Side-chain swaps in a nanobody against a Phascolarctobacterium endonuclease domain

The surface this nanobody (VHH) covers is a mostly helical patch near the C-terminus of an endonuclease domain-containing protein from Phascolarctobacterium. It offers a tyrosine and a leucine to pack against, with amide and charged side chains around them. Whenever I describe a structure or an effect on binding, it is computed rather than measured.

Target: MSTKILYNGQNKENARYLRKNMTRQERKIWYDFLRNHKYKWYRQRRIGNYIVDFYCDKLHLVIEIDGGQHYEERQKAYDEERTKMLNNNGIEVIRIANNEVDRNLLGVCQYLELRIENMQ

Starting binder: EVQLVESGGGLVQPGGSLTLSCAASGFTSGINAWAWYRQAPGKKRELVAGVLSSGDTEYMDSVKGRFTISRDNAKNSVYLQMNSLRAEDTAVYYCAAVSTSRTSGGYWGQGTLVTVSS

Predicted structure:
């Protein structure tokens, strides 16, 4: 039953990287903007030891929708290490807060498009 | 007609400071986000800083801790405070804005030159 617990998601920490559920905010960004974008985007893409929310290979760009958990120093340090690894591999990271998506989805999408149009 | 007008550029010595301003006119709706971009001769235009409607900001790595973007919604303006300037900051600086209008693409100013030289 312990292996079954890991695979059926009851141990949330051990199963997190195997889970493919998007948050509500991530679904809004995907379905309203990235899915039909002129560049190809991947969801929940593995890069090194990390799984990123959205990745475009042509642009070398990661978009992260920061969700949910209380910000602690350990969580902040983990996020900084993750961003450093991505930057060291030539990958730019744009982070958007969940509350920006909830408050102004159109504005977030327009800002992302501005950023993307000014990349090679 | 929508216009963005940058000001505050000029010649400054390394280690010096400048404040860039950009004012928007002709908008009938609010501005969702502002950004400052720069372009040095022979180089591609690059993001310097951005600010969203909530006030959340982002910066390119080389300017973090030296530059500060801020917005004043009452004046339809964005500012870039540039401190500890270096020769590599020499560029034409452009302000960009995204309005609340769904049909609006990004609007761009004409640019203001910043030269950092001794």
């Amino acid at each position: 039953m312990s292996t079954k617990i890991l695979y059926n998601g009851q141990n949330k920490e051990n199963a997190r990287y195997l889970r493919k559920n998007m948050t509500r905010q991530e679904r809004k960004i995907w379905y309203d903007f990235l899915r039909n974008h002129k560049y190809k985007w991947y969801r929940q893409r593995r890069i090194g030891n990390y799984i990123v929310d959205f990745y475009c290979d042509k642009l070398h760009l990661v978009i992260e929708i920061d969700g949910g958990q209380h910000y602690e120093e350990r969580q902040k340090a983990y996020d900084e290490e993750r961003t450093k690894m991505l930057n060291n591999n030539g990958i730019e990271v744009i982070r958007i807060a969940n509350n920006e998506v909830d408050r102004n989805l159109l504005g977030v999408c327009q800002y992302l498009e501005l950023r993307i149009e000014n990349m090679q | 007609e929508v216009q963005l007008v940058e000001s505050g550029g000029g010649l400054v010595q390394p280690g010096g400071s400048l404040t860039l301003s950009c004012a928007a006119s002709g908008f009938t709706s609010g501005i969702n986000a502002w950004a400052w971009y720069r372009q040095a001769p022979g180089k591609k235009r690059e993001l310097v800083a951005g600010v969203l409607s909530s006030g959340d900001t982002e910066y390119m790595d080389s300017v973090k801790g030296r530059f500060t973007i801020s917005r004043d919604n009452a004046k339809n303006s964005v500012y870039l405070q540039m401190n500890s300037l270096r020769a590599e900051d020499t560029a034409v600086y452009y302000c960009a804005a995204v309005s609340t209008s769904r049909t609006s693409g990004g609007y761009w100013g004409q640019g203001t030159l910043v030269t950092v030289s001794s």

Numbering is sequential along each chain and follows no antibody scheme. Each step is compared with the parent sequence, meaning the best design up to that point, and every swap is in the binder.

1. What p.Ala33Lys does, basically, is cut predicted binding sharply. Ala33, in CDR1, rests against target Tyr111, while the lysine variant has no reliable bound structure. A long, charged chain is probably hard to fit where a methyl group meets a ring.

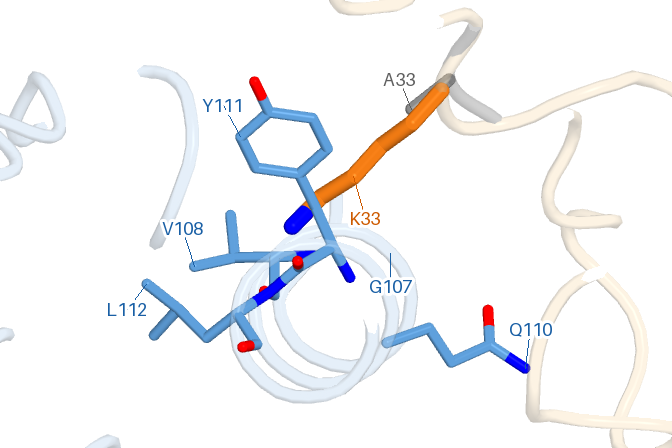
p.Ala33Lys on the parent's pose, with the old side chain gray, the new one orange, and target residues, including Gln110 and Tyr111, blue. Each close-up shows one of several predicted models, with close polar atoms joined by dashes; some don't hold up in repeat predictions, and the text doesn't count them.

2. As a result of p.Ser101Gly, predicted affinity drops steeply. Ser101, in CDR3, makes a backbone hydrogen bond to target Gln110, and the variant cannot be placed with confidence. Glycine could make the same bond, so the cost may lie in a floppier loop.

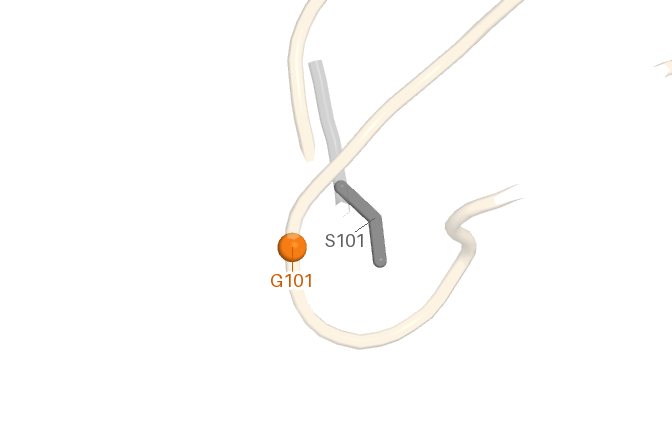
The p.Ser101Gly site, overlaid on the parent's pose.

3. Binding after p.Ala96Gly is predicted to be much weaker. Ala96, at the base of CDR3, touches target Leu114. No dependable pose emerges for the variant, but removing the methyl presumably sacrifices that hydrophobic contact and loosens the backbone.

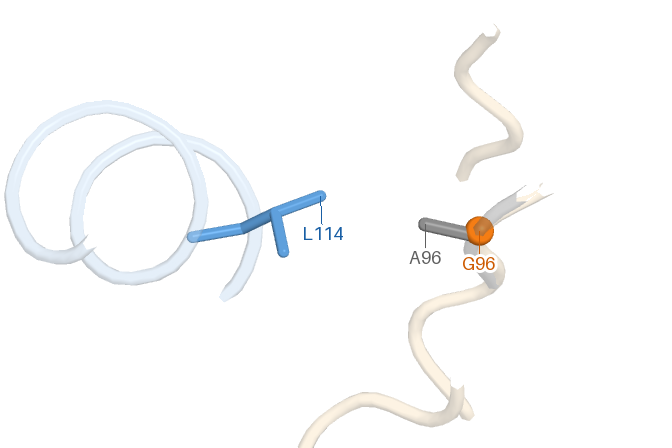
p.Ala96Gly on the parent's pose, beside target Leu114.

4. With p.Ala96Leu, the modelled interface is far worse than that of the parent sequence. Leucine is also hydrophobic, yet the packing against target Leu114 gives way to an uncertain pose. Taken with the glycine result, this suggests a space about the size of a methyl group.

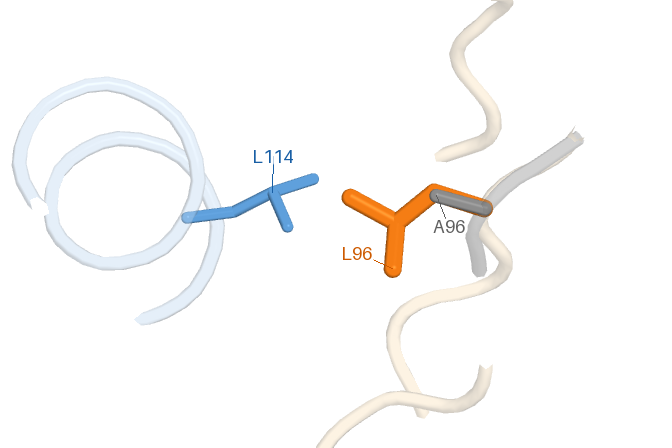
p.Ala96Leu on the parent's pose, beside target Leu114.

5. The p.Leu52Asn variant's affinity is estimated to be far lower than that of the parent sequence. Leu52, in CDR2, lies against target Glu100 and Tyr111, whereas the variant's position is unresolved. Asparagine is similar in size, but its polar amide is probably a poor substitute beside the ring.

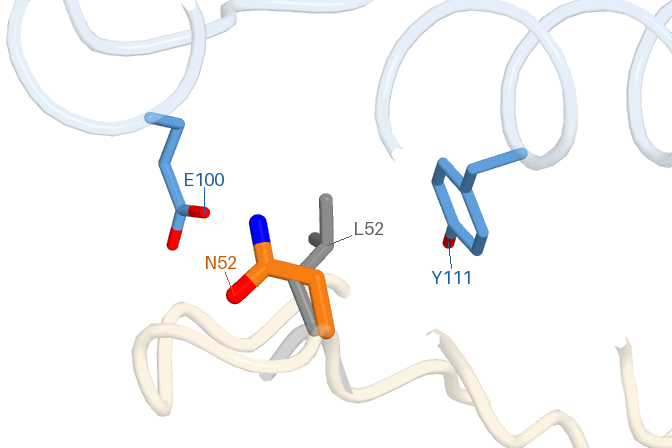
p.Leu52Asn on the parent's pose, with target Glu100 and Tyr111.

6. The CDR3 swap p.Thr100Ser greatly strengthens predicted binding. Thr100 only grazes target Leu106, and serine grazes both Leu106 and Gln110. The clearer change is over in CDR2, where binder Ser53 gains backbone and side-chain hydrogen bonds to target Glu100. Dropping threonine's methyl may let the binder settle differently, though the local contacts alone don't explain so large a gain. This variant becomes the parent sequence.

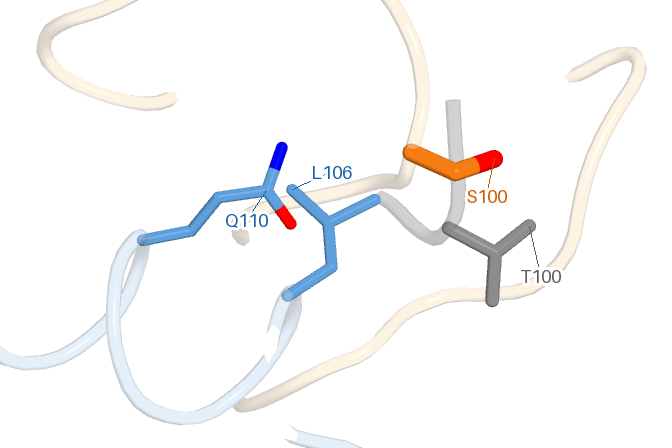
p.Thr100Ser with target Leu106 and Gln110.

7. What p.Gly55Thr does is boost predicted binding. Gly55, in CDR2, has a backbone hydrogen bond to target Glu100, while threonine instead leans on target Gln69. Binder Ser53, Ser54 and Asp56 also lose backbone hydrogen bonds to that glutamate. The new packing may outweigh those losses, so hydrogen bonds alone would be a misleading guide here. The swap is carried forward alongside p.Thr100Ser.

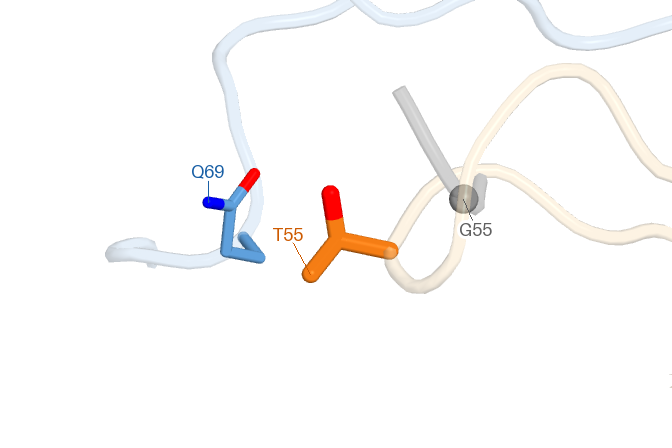
p.Gly55Thr near target Gln69, with the old binder overlaid on the new pose.

8. As a result of p.Leu52Phe, computed affinity falls a long way. In the current parent sequence, Leu52 nestles against target Val108 and Tyr111, and phenylalanine yields no trustworthy pose. Its rigid ring may be too bulky. With asparagine also losing, this position seems to need leucine's shape as well as its hydrophobicity.

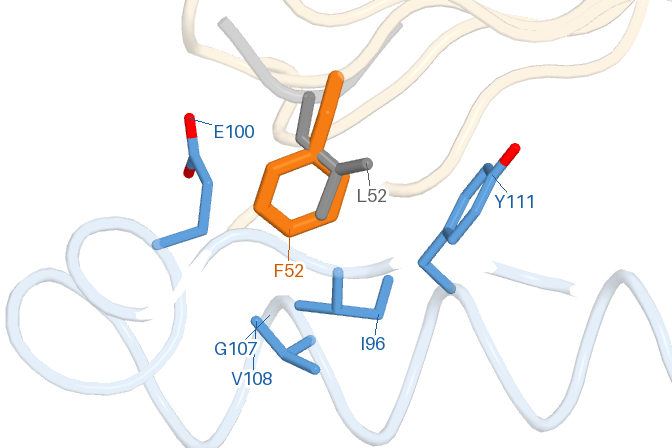
p.Leu52Phe among target Ile96, Glu100, Gly107, Val108 and Tyr111.

9. Binding after p.Arg102Pro is expected to be much weaker. Arg102, in CDR3, has no consistent partner on the target, and the variant has no settled pose, so contacts don't explain this one. Proline restricts the backbone and removes its NH, which could distort the loop.

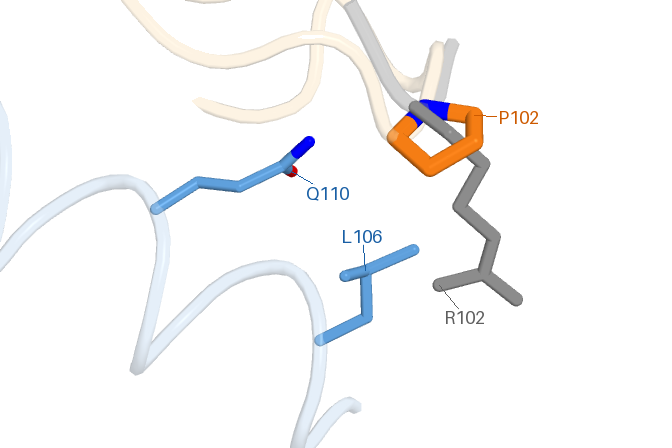
p.Arg102Pro with target Leu106 and Gln110.

10. For p.Gly105Asp, the computed interface is far poorer than that of the parent sequence. Gly105, in CDR3, just brushes target Glu117, and the variant's placement is uncertain. Aspartate could bring two negative charges together, or the loop may need a backbone shape that favors glycine.

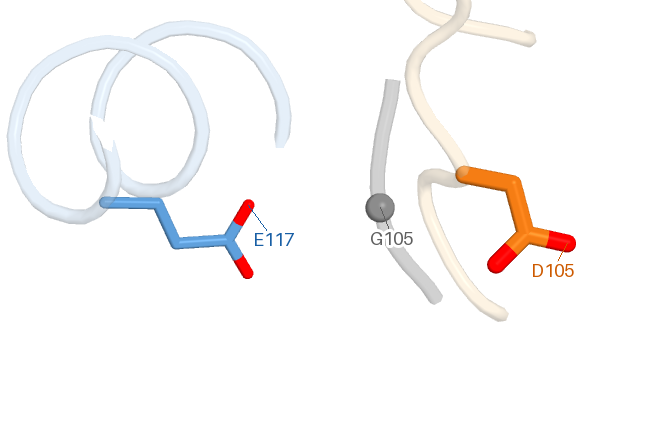
p.Gly105Asp on the parent's pose, near target Glu117.

11. The p.Glu58Arg variant's affinity is estimated to be far below that of the parent sequence. Glu58, in CDR2, both packs against and hydrogen-bonds to target Tyr111, and forms a salt bridge with target Arg115. The variant lacks a convincing pose, plausibly because the charge reversal turns that attraction into repulsion.

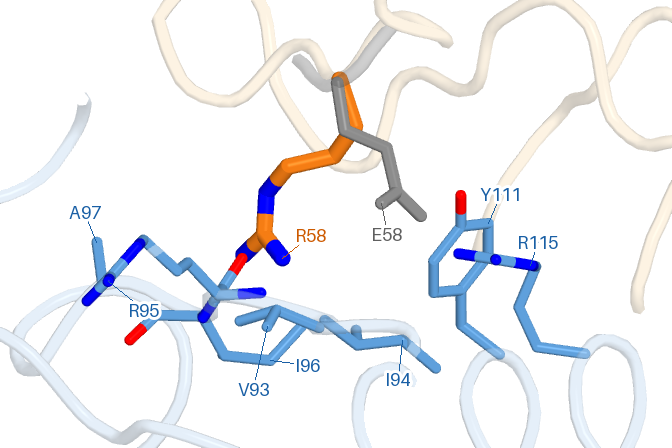
p.Glu58Arg on the parent's pose, with target residues including Ile94, Tyr111 and Arg115.

12. The CDR3 swap p.Arg102Glu greatly weakens predicted binding. Neither arginine nor glutamate holds a lasting contact with the target, so again there is no direct explanation. Since both proline and glutamate lose, arginine may help through loop conformation or longer-range electrostatics.

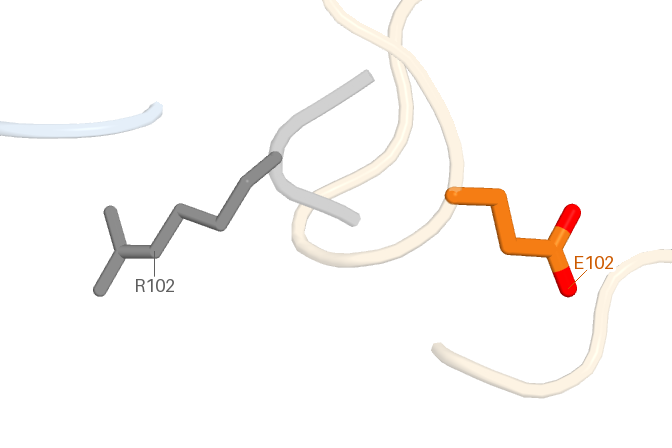
The p.Arg102Glu site, with the old binder overlaid on the new pose.

13. What p.Glu58Gly does, basically, is reduce predicted binding by a lot. Glycine removes the side chain that engages target Tyr111 and Arg115, and no reliable complex is found. This swap adds no positive charge, which suggests that glutamate's own contacts matter and that repulsion is at most part of the story with arginine.

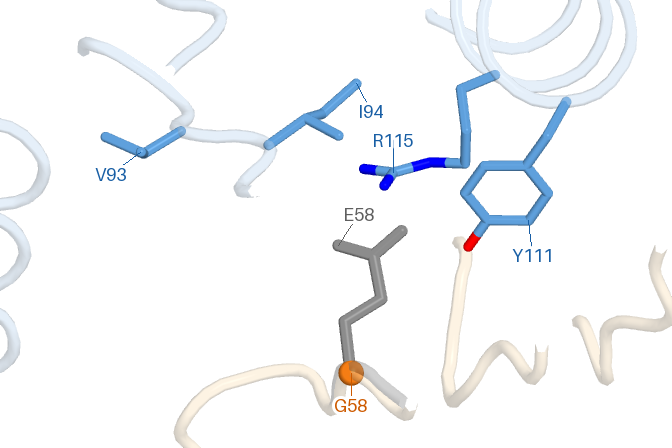
p.Glu58Gly on the parent's pose, with target Val93, Ile94, Tyr111 and Arg115.

14. As a result of p.Asn32Ser, modelled affinity decreases sharply. Asn32, in CDR1, hydrogen-bonds to target Asn104 and Gln110 while sitting against target Gly107. Serine keeps the Asn104 and Gly107 contacts but loses Gln110. Its short hydroxyl side chain apparently cannot bridge the two partners as the amide does.

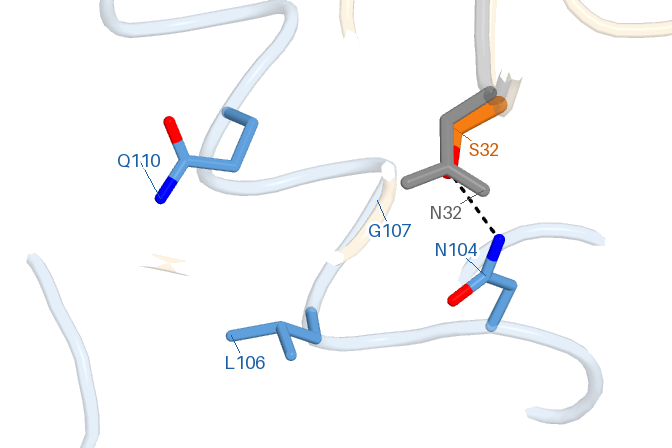
p.Asn32Ser with target Asn104, Leu106, Gly107 and Gln110.

15. Binding after p.Ser99Lys is predicted to be far weaker. Ser99, in CDR3, uses its backbone to hydrogen-bond to target Gln110, and the variant cannot be positioned reliably. Lysine has the same backbone groups, so its bulk or charge may disturb the loop that presents them.

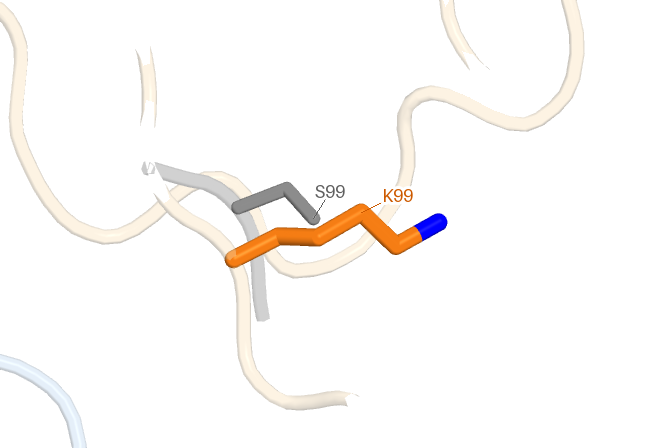
A close view of the p.Ser99Lys site.

16. With p.Asp56Ser, the modelled interface is better than that of the parent sequence. Asp56, in CDR2, hydrogen-bonds to the backbone of target Ala97, but also presses its negative charge against target Glu100. Serine gives up the Ala97 bond, stays in contact with Glu100 and hydrogen-bonds to it. Trading a repelling charge for a neutral donor is the likely benefit, and the swap is kept.

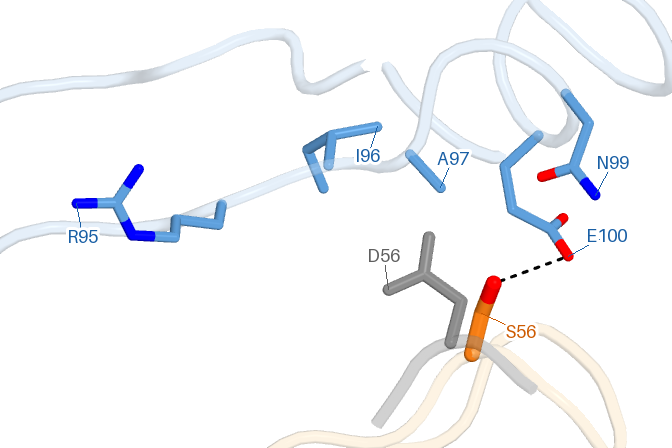
p.Asp56Ser with target Arg95, Ile96, Ala97, Asn99 and Glu100.

The best design overall is p.Gly55Thr/p.Asp56Ser/p.Thr100Ser. It is predicted to bind far better than the starting binder, and its interface is modelled with confidence.

Final binder: EVQLVESGGGLVQPGGSLTLSCAASGFTSGINAWAWYRQAPGKKRELVAGVLSSTSTEYMDSVKGRFTISRDNAKNSVYLQMNSLRAEDTAVYYCAAVSSSRTSGGYWGQGTLVTVSS

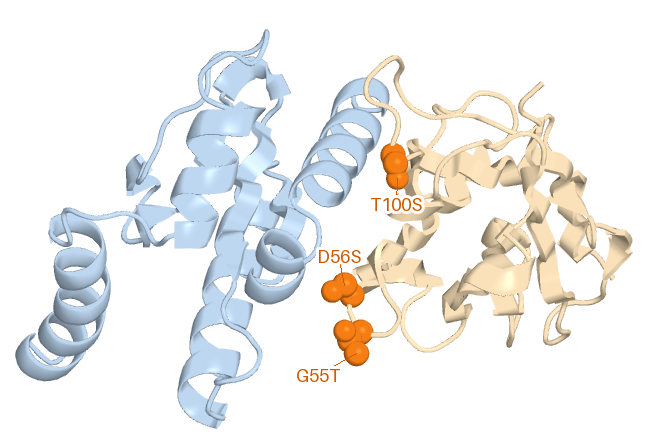
The whole final complex, with the target pale blue, the binder pale orange, and the side chains changed by p.Gly55Thr/p.Asp56Ser/p.Thr100Ser as orange spheres.

So what does this target want? Along its helix, the predictions favor closely fitted nonpolar side chains: binder Ala33 on target Tyr111, binder Leu52 on target Val108 and Tyr111, and binder Ala96 on target Leu114. Binder Val98 and framework residues Tyr37, Arg45, Leu47 and Trp108 also contact this helix, although no step tests them.

Around that packing, the predictions favor matched polar partners. Binder Glu58 supplies the acid for target Tyr111 and Arg115, and binder Asn32 supplies an amide spanning target Asn104 and Gln110. Target Glu100 suits neutral hydroxyl donors, here binder Ser53 and Ser56, and threonine is preferred to glycine at neighboring position 55. In CDR3, serines are favored at 99 through 101, with the outer two offering their backbones to target Gln110. Binder Arg102 is worth keeping too, and in the final model it rests against target Leu106.

The things to avoid, by these predictions, are extra bulk at binder positions 33, 52, 96 and 99, a polar amide at 52, a shorter side chain at 32, acids at 56, 102 and 105, a positive charge at 58, proline at 102, and glycine at 58, 96 or 101.